Client: Which surface of the target does this nanobody cover? The target is a LuxR family transcriptional regulator from Clostridium, possibly just one domain of it.

Target sequence: MDGTSKKQIIKEYKQREIEMGIIRIYNTITGYCFVDISNNLYKPFEGIKFQLELGRFKSKQLQKDWNIYGQEPFKFDVVEKLKIDEDATNKQDKDDLEELLQLWISSQGENLKLYD

Starting nanobody: QVQLQESGGGLVQPGGSLRLSCAASGFTFSDYIMSWVRQAPGEGREWVSYIGRSDRVKYYADSVKGRFTIARDNVKNTLYLLMDSLKSDDTAVYYCARLEITPSGGRAVPKVEVWGQGTQVTVSS

Modelled complex:
């Protein structure tokens, strides 16, 4: 049997792994949400959940609610993705993600409640 | 002075198409996030679409997603809205708007300080 070359397998794996976008953690009890850019959407919440369990997450308001309510009332999703441009630099990607985040926030209207 | 001039509106039947244009002058067009906003008779203004300084950053209201396309030409200093599959609910005055981004605590707060005069789109059978 012909084997797939190691280079071809590695290429297909690398292409699968690069997605970017805006992540959200939504508290269904209070209506507050945390939003942030992510340059890697592969399992984007694992590190965040780990920090929240340790009491070390950067948003103190979210950390407090997490300690009070536990994980169950929180919903985790990707709200926008950034179209891939293989010619873009890392800085261009970050700048575009920050713009996308600001536009998403603007589109949500006055009722959006954000954790700091 | 900063000016935005919309054109391309008109009367069209349901299912029809229009292309709106917005000519910009008096500022460095490529430095700004641009948007389309519409206002139906007797209603408030509704955001239709945004386009970032990068062509990758586009956002659409759910009511127009899949039917409308925002584009910009930074050489011609022109913003476009390509409208397909028009419905009677799309009847409105369409405005071109320049977003002012002001950093606040590490988060930009968009404002609209510059508007065009608008172009009427009427979708009627």
């Amino acid at each position: 049997m012909d084997g797939t070359s190691k280079k071809q397998i590695i290429k297909e794996y690398k292409q699968r792994e690069i997605e970017m976008g805006i992540i959200r953690i939504y508290n269904t009890i209070t209506g507050y949400c945390f939003v942030d850019i992510s340059n890697n959407l592969y399992k984007p919440f694992e590190g965040i959940k780990f920090q929240l369990e340790l009491g070390r997450f950067k948003s103190k308001q979210l950390q407090k609610d997490w300690n009070i309510y536990g994980q169950e009332p929180f919903k985790f999703d990707v709200v926008e993705k950034l179209k891939i441009d293989e010619d873009a630099t890392n800085k261009q990607d970050k700048d575009d993600l920050e713009e996308l985040l600001q536009l998403w926030i603007s589109s949500q209207g006055e009722n959006l409640k954000l954790y700091d | 002075q900063v000016q935005l001039q919309e054109s391309g509106g008109g009367l069209v039947q349901p299912g029809g198409s229009l292309r709106l244009s917005c000519a910009a002058s008096g500022f460095t067009f490529s430095d700004y996030i641009m948007s389309w906003v519409r206002q139906a008779p007797g209603e408030g203004r509704e955001w239709v679409s945004y386009i970032g300084r990068s062509d990758r950053v586009k956002y659409y209201a759910d009511s127009v997603k899949g039917r409308f396309t925002i584009a910009r030409d930074n050489v011609k200093n022109t913003l476009y809205l390509l409208m397909d599959s028009l419905k009677s609910d799309d009847t409105a005055v369409y405005y071109c708007a320049r977003l002012e981004i002001t950093p606040s605590g590490g988060r930009a707060v968009p404002k609209v300080e510059v508007w065009g005069q608008g172009t009427q789109v009427t979708v009627s059978s």

Consultant: It covers a helical stretch bearing acidic and hydrophobic side chains, along with an adjoining strand and loop. Every structure and effect on binding here comes from computation, not experiment. Numbering runs sequentially along each chain, with no antibody scheme.

Client: The first trial is R56M, in the binder's CDR2. What happens?

Consultant: It scores far below the start. Binder R56 forms salt bridges with target D93 and D96, hydrogen-bonds to the K83 backbone and lies against L82 and D85. With methionine, no reliable pose emerges, suggesting that length cannot replace arginine's charged, hydrogen-bonding tip.

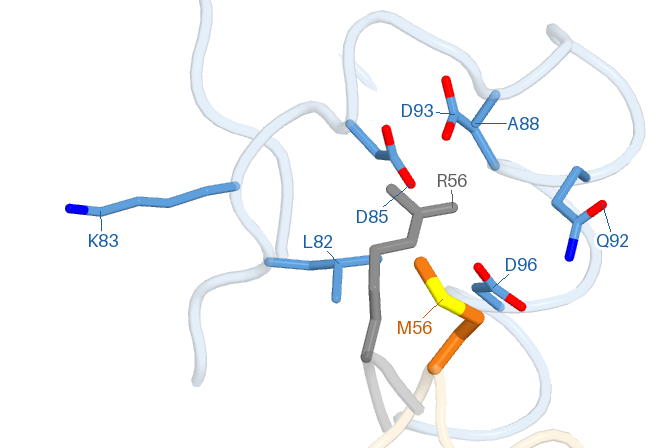
R56M, with the old side chain gray, the new one orange, and target residues including K83, D93 and D96 blue. Throughout, dashed lines are the polar contacts of just the one model drawn; only those that persist from model to model count as bonds in the text.

Client: What about R56Y+Y59H+A108T?

Consultant: This also scores far below the start, with no dependable pose. Besides the arginine, it replaces binder Y59, which touches target E80 and W104 and hydrogen-bonds to S107, and binder A108, which meets target Q102. Their separate costs are unknown.

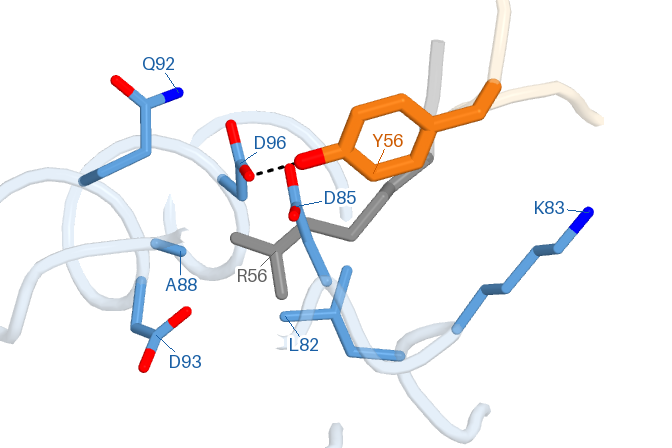
R56Y beside target K83, D85, D93 and D96.

Client: And S104K+A108P, in CDR3?

Consultant: The pair is predicted to boost binding and gives the new working design. Binder P108 keeps alanine's contact with target Q102 and adds I105, while binder position 104 has no consistent contact before or after. The proline ring may supply useful nonpolar surface, though neither mutation is tested alone.

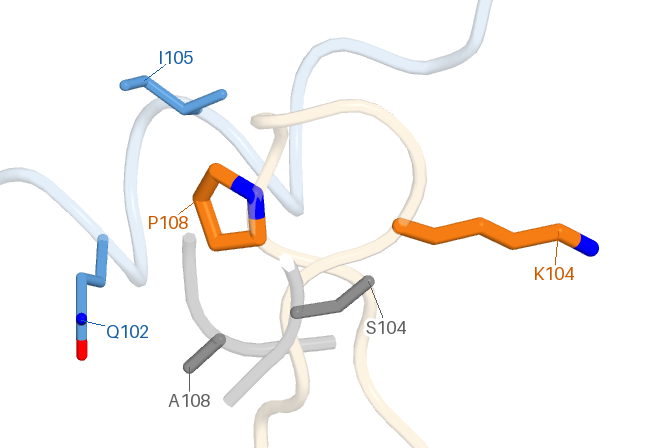
A108P and S104K with target Q102 and I105, the old binder superimposed on the new pose.

Client: How does I33Y+R56Q fare?

Consultant: It scores far below the working design, and its placement is uncertain. Binder I33, in CDR1, normally rests on target E99 and L103. Tyrosine might crowd that spot, but losing R56's charge could be enough.

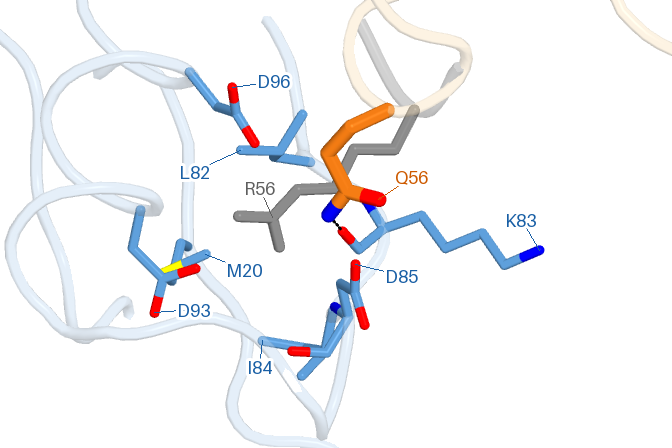
R56Q near target K83, D85, D93 and D96.

Client: What does P110A do?

Consultant: It scores above the working design and is kept. Binder P110, in CDR3, sits against target S106, whereas alanine only grazes it. That reduced contact doesn't explain the gain; perhaps the loop settles better without this proline.

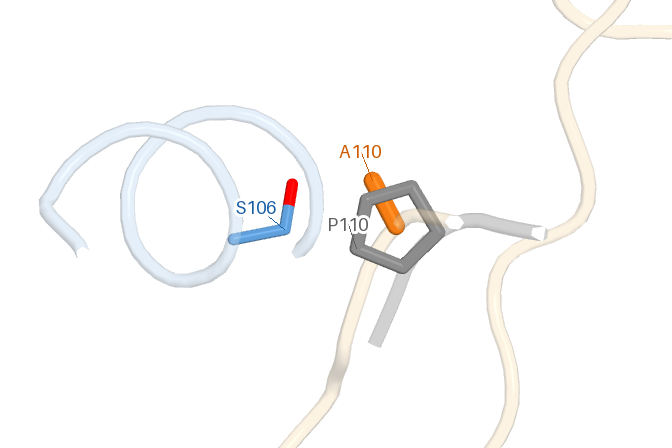
P110A beside target S106.

Client: Next is I33M+Y50R+R56G.

Consultant: The prediction is sharply diminished binding, without a trustworthy pose. Glycine removes the side chain that pairs with target D93 and D96, and Y50R puts a charge where the binder meets hydrophobic target L103. Either could hurt, as could altering binder I33.

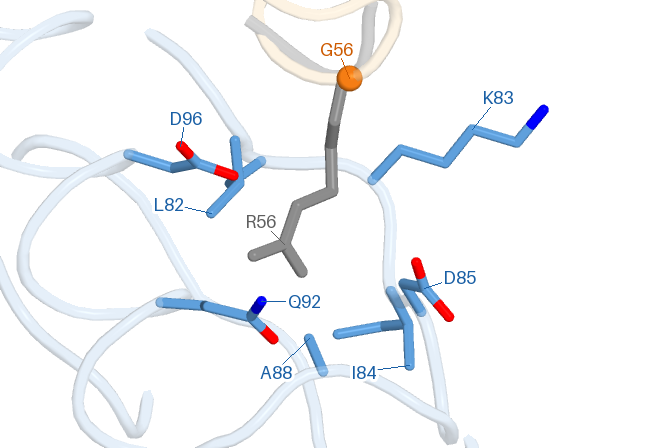
R56G overlaid on the earlier design's pose, near target K83, D85 and D96.

Client: And I101F, in CDR3?

Consultant: It scores below the working design. Phenylalanine retains target Q102 and L103 and adds S106, and binder R107 reaches target L114. However, binder Y59 loses target W104 and its hydrogen bond to Q108, and binder framework residue K65 loses its salt bridge to target E80. The larger ring may shift the whole nanobody.

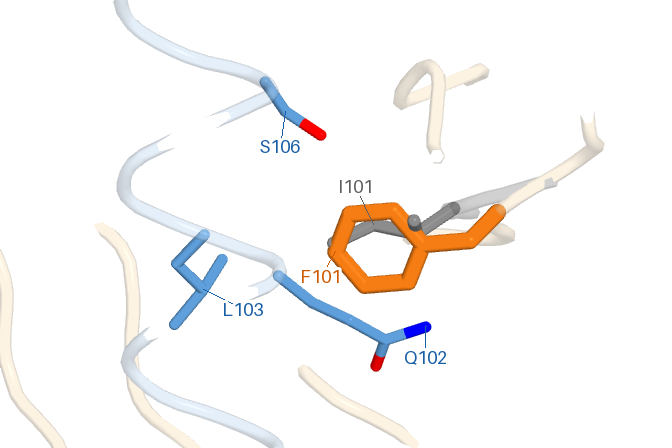
I101F with target Q102, L103 and S106.

Client: What comes of R56K+P108F?

Consultant: It is predicted to diminish binding greatly. Lysine forms salt bridges with target D85 and D96 but loses D93 and the K83 backbone bond, and binder S54 no longer hydrogen-bonds to target D96. Binder F108 keeps proline's partners, and binder R107 gains target E110. Charge alone seems insufficient at position 56, though phenylalanine may share the blame.

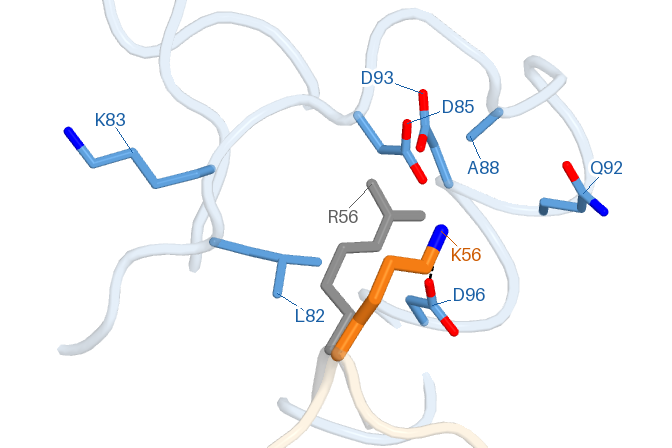
R56K among target K83, D85, D93 and D96.

Client: How about I33L+G52R+V57I?

Consultant: That lands far below the working design, with no credible pose. Binder G52 skims target E99 and L103, while binder V57 nestles against target D96, E99 and L100. There may be little room for bigger side chains, but no single mutation is isolated.

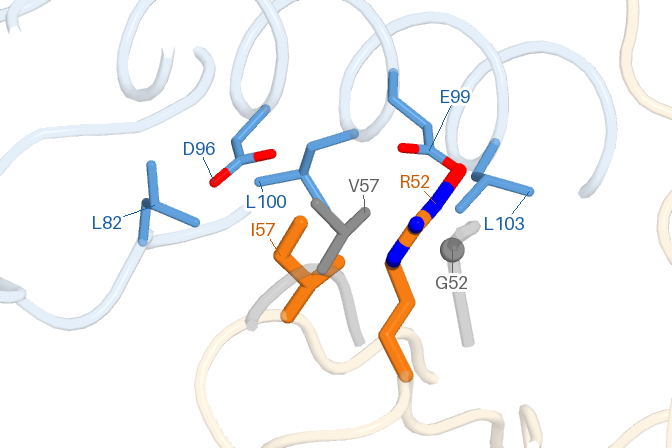
V57I and G52R near target D96, E99, L100 and L103.

Client: What about the binder's L99I?

Consultant: It is predicted to boost binding and is carried forward. Neither side chain at this CDR3 position makes lasting contact with the target, but binder Y59 now also meets target L103. The effect is presumably indirect, perhaps through loop shape.

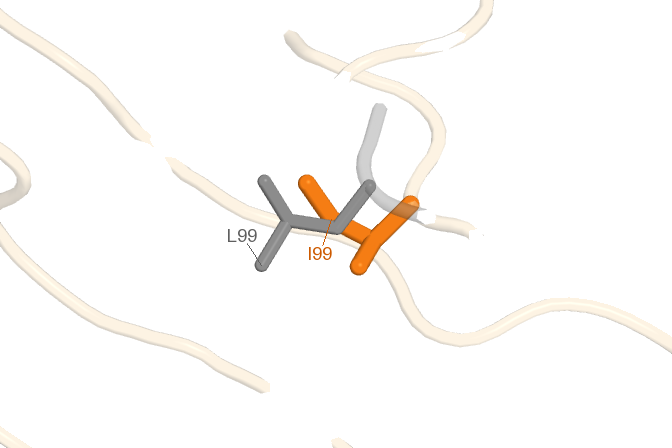
L99I, with no target residue near enough to draw.

Client: And Y50M+R53N+R56N?

Consultant: It scores below the working design. Binder M50 keeps target L103 and adds S107, but binder N53 loses arginine's salt bridge and backbone hydrogen bond to target E99, and binder N56 merely brushes the acidic patch. New hydrogen bonds, from binder Y60 to target E80 and binder K65 to target V79, may explain why the drop is milder than in other R56 trials.

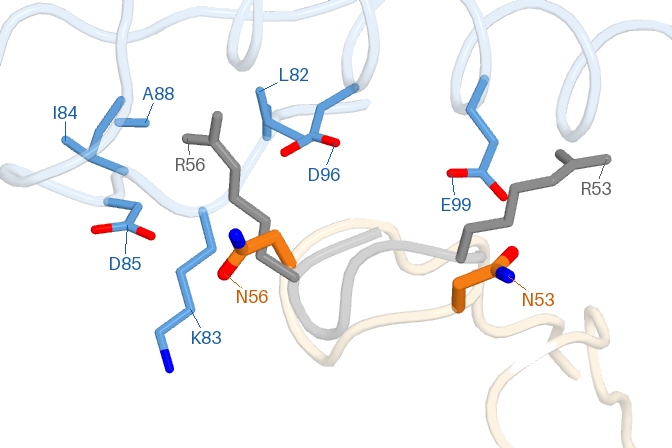
R56N and R53N near target D85, D96 and E99.

Client: What does S30R do, in CDR1?

Consultant: It scores about level with the working design and is not kept. Neither serine nor arginine engages the target consistently.

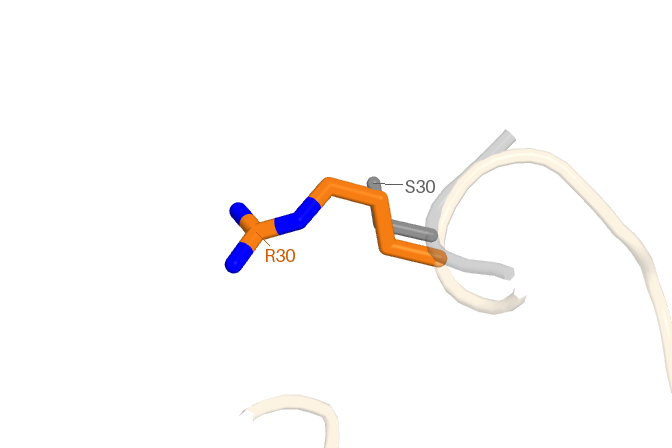
S30R, with no target residue within drawing range.

Client: Then Y50I+K58F+A110S?

Consultant: These are predicted to diminish binding. Binder I50 still meets target L103, binder F58 stays peripheral like the lysine, and binder S110 gains a hydrogen bond to target S106. Losses elsewhere may outweigh that bond: binder I33, W47 and R56 lose close contact with target E99, S107 and D93, respectively.

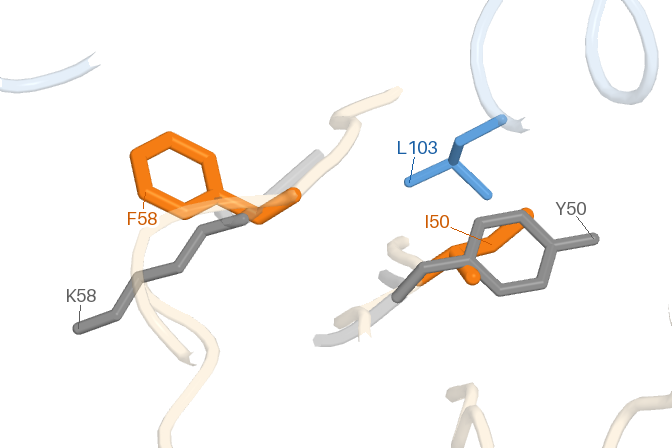
Y50I and K58F with target L103.

Client: How does I33R+P108E+A110V compare?

Consultant: It scores far below the working design. Binder R33 gains a salt bridge to target E99 but leaves L103, while binder R53 loses its bonds to that same glutamate. Binder E108 gives up target Q102 and I105, and binder V110 has no stable partner. The new salt bridge seems to displace an existing one while nonpolar contact is lost.

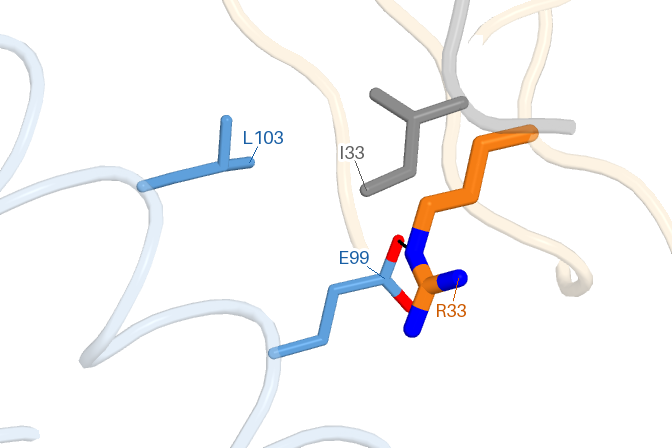
I33R beside target E99 and L103.

Client: And R56G+Y59R?

Consultant: Predicted binding is greatly diminished, and the pose is unresolved. Besides R56's salt bridges, this removes the binder's Y59 ring, which lies against target L103 and W104, and its hydrogen bonds to S107 and Q108. The cost of Y59R itself cannot be separated out.

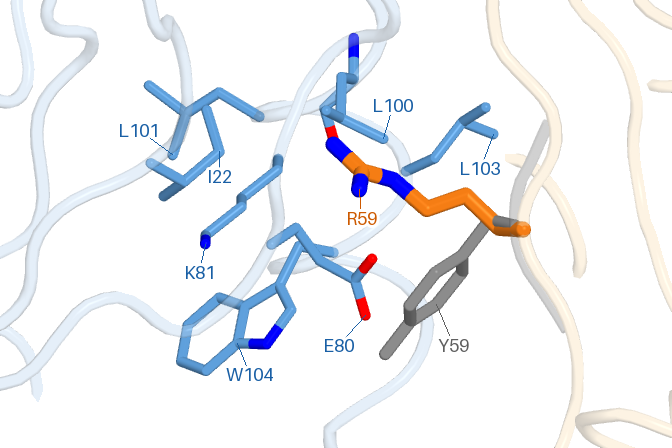
Y59R overlaid on the earlier design's pose, near target E80, L103 and W104.

Client: What happens with S30R+D55P+E100R?

Consultant: It scores above the working design and replaces it. None of these binder positions holds a steady contact before or after, and binder Y59 loses its hydrogen bond to target S107, so contacts don't explain the gain. A more positive binder may suit this acidic surface. Since S30R alone makes little difference, D55P in CDR2, E100R in CDR3 or the combination probably matters.

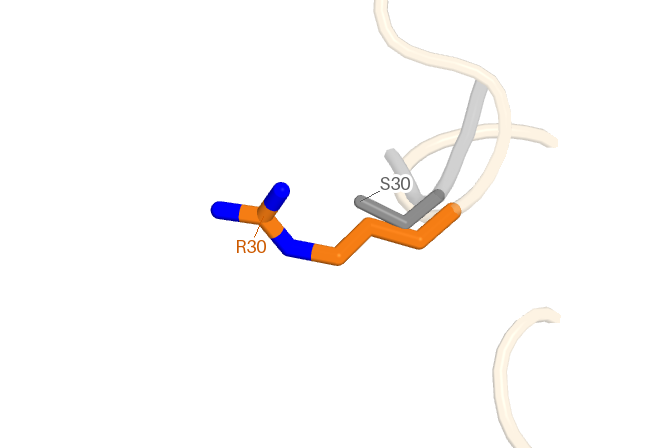
S30R in the combined variant, with no target residue close enough to show.

Client: And I101R?

Consultant: That is predicted to diminish binding. Binder I101 touches target Q102, whereas arginine finds no regular partner, and binder R107 loses target I105. Hydrogen bonds gained from binder Y59 and P108 to target S107 and S106 apparently don't compensate. Positive charge evidently doesn't help everywhere.

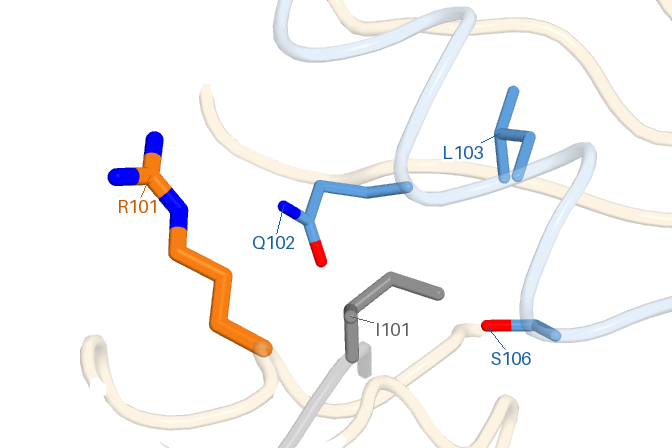
I101R near target Q102, L103 and S106.

Client: Which design is best overall?

Consultant: The one carrying S30R+D55P+L99I+E100R+S104K+A108P+P110A. It scores far above the start, and its interface is predicted with confidence.

Final sequence: QVQLQESGGGLVQPGGSLRLSCAASGFTFRDYIMSWVRQAPGEGREWVSYIGRSPRVKYYADSVKGRFTIARDNVKNTLYLLMDSLKSDDTAVYYCARIRITPKGGRPVAKVEVWGQGTQVTVSS

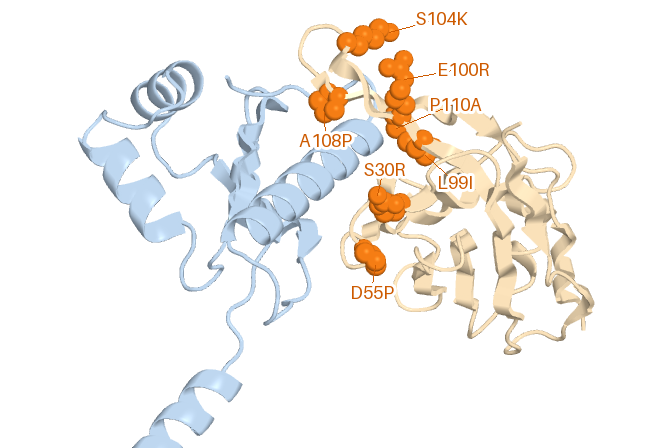
The whole final complex, with the target pale blue, the binder pale orange and the mutated side chains as orange spheres.

Client: So what does this target want from a binder?

Consultant: The predictions favor keeping the CDR2 contacts, above all arginine at binder position 56, which joins target D93, D96 and the K83 backbone. Every variant replacing it scores lower, though only R56M isolates the position. Nearby, binder R53 pairs with target E99 and binder S54 hydrogen-bonds to target D96, while framework K65 meets target E80.

Along the helix, they favor hydrophobic or aromatic side chains: binder I33 and Y50 on target L103, binder V57 on target L100, binder Y59 on target W104, and binder P108 on target Q102 and I105. Binder R107 extends the interface to target L112. At binder position 101, isoleucine is preferred over phenylalanine or arginine.

The predicted gains come from the rim and from positions outside direct contact. The things to avoid appear to be bulk or charge at the hydrophobic contacts, and any new bond that comes at the expense of established ones.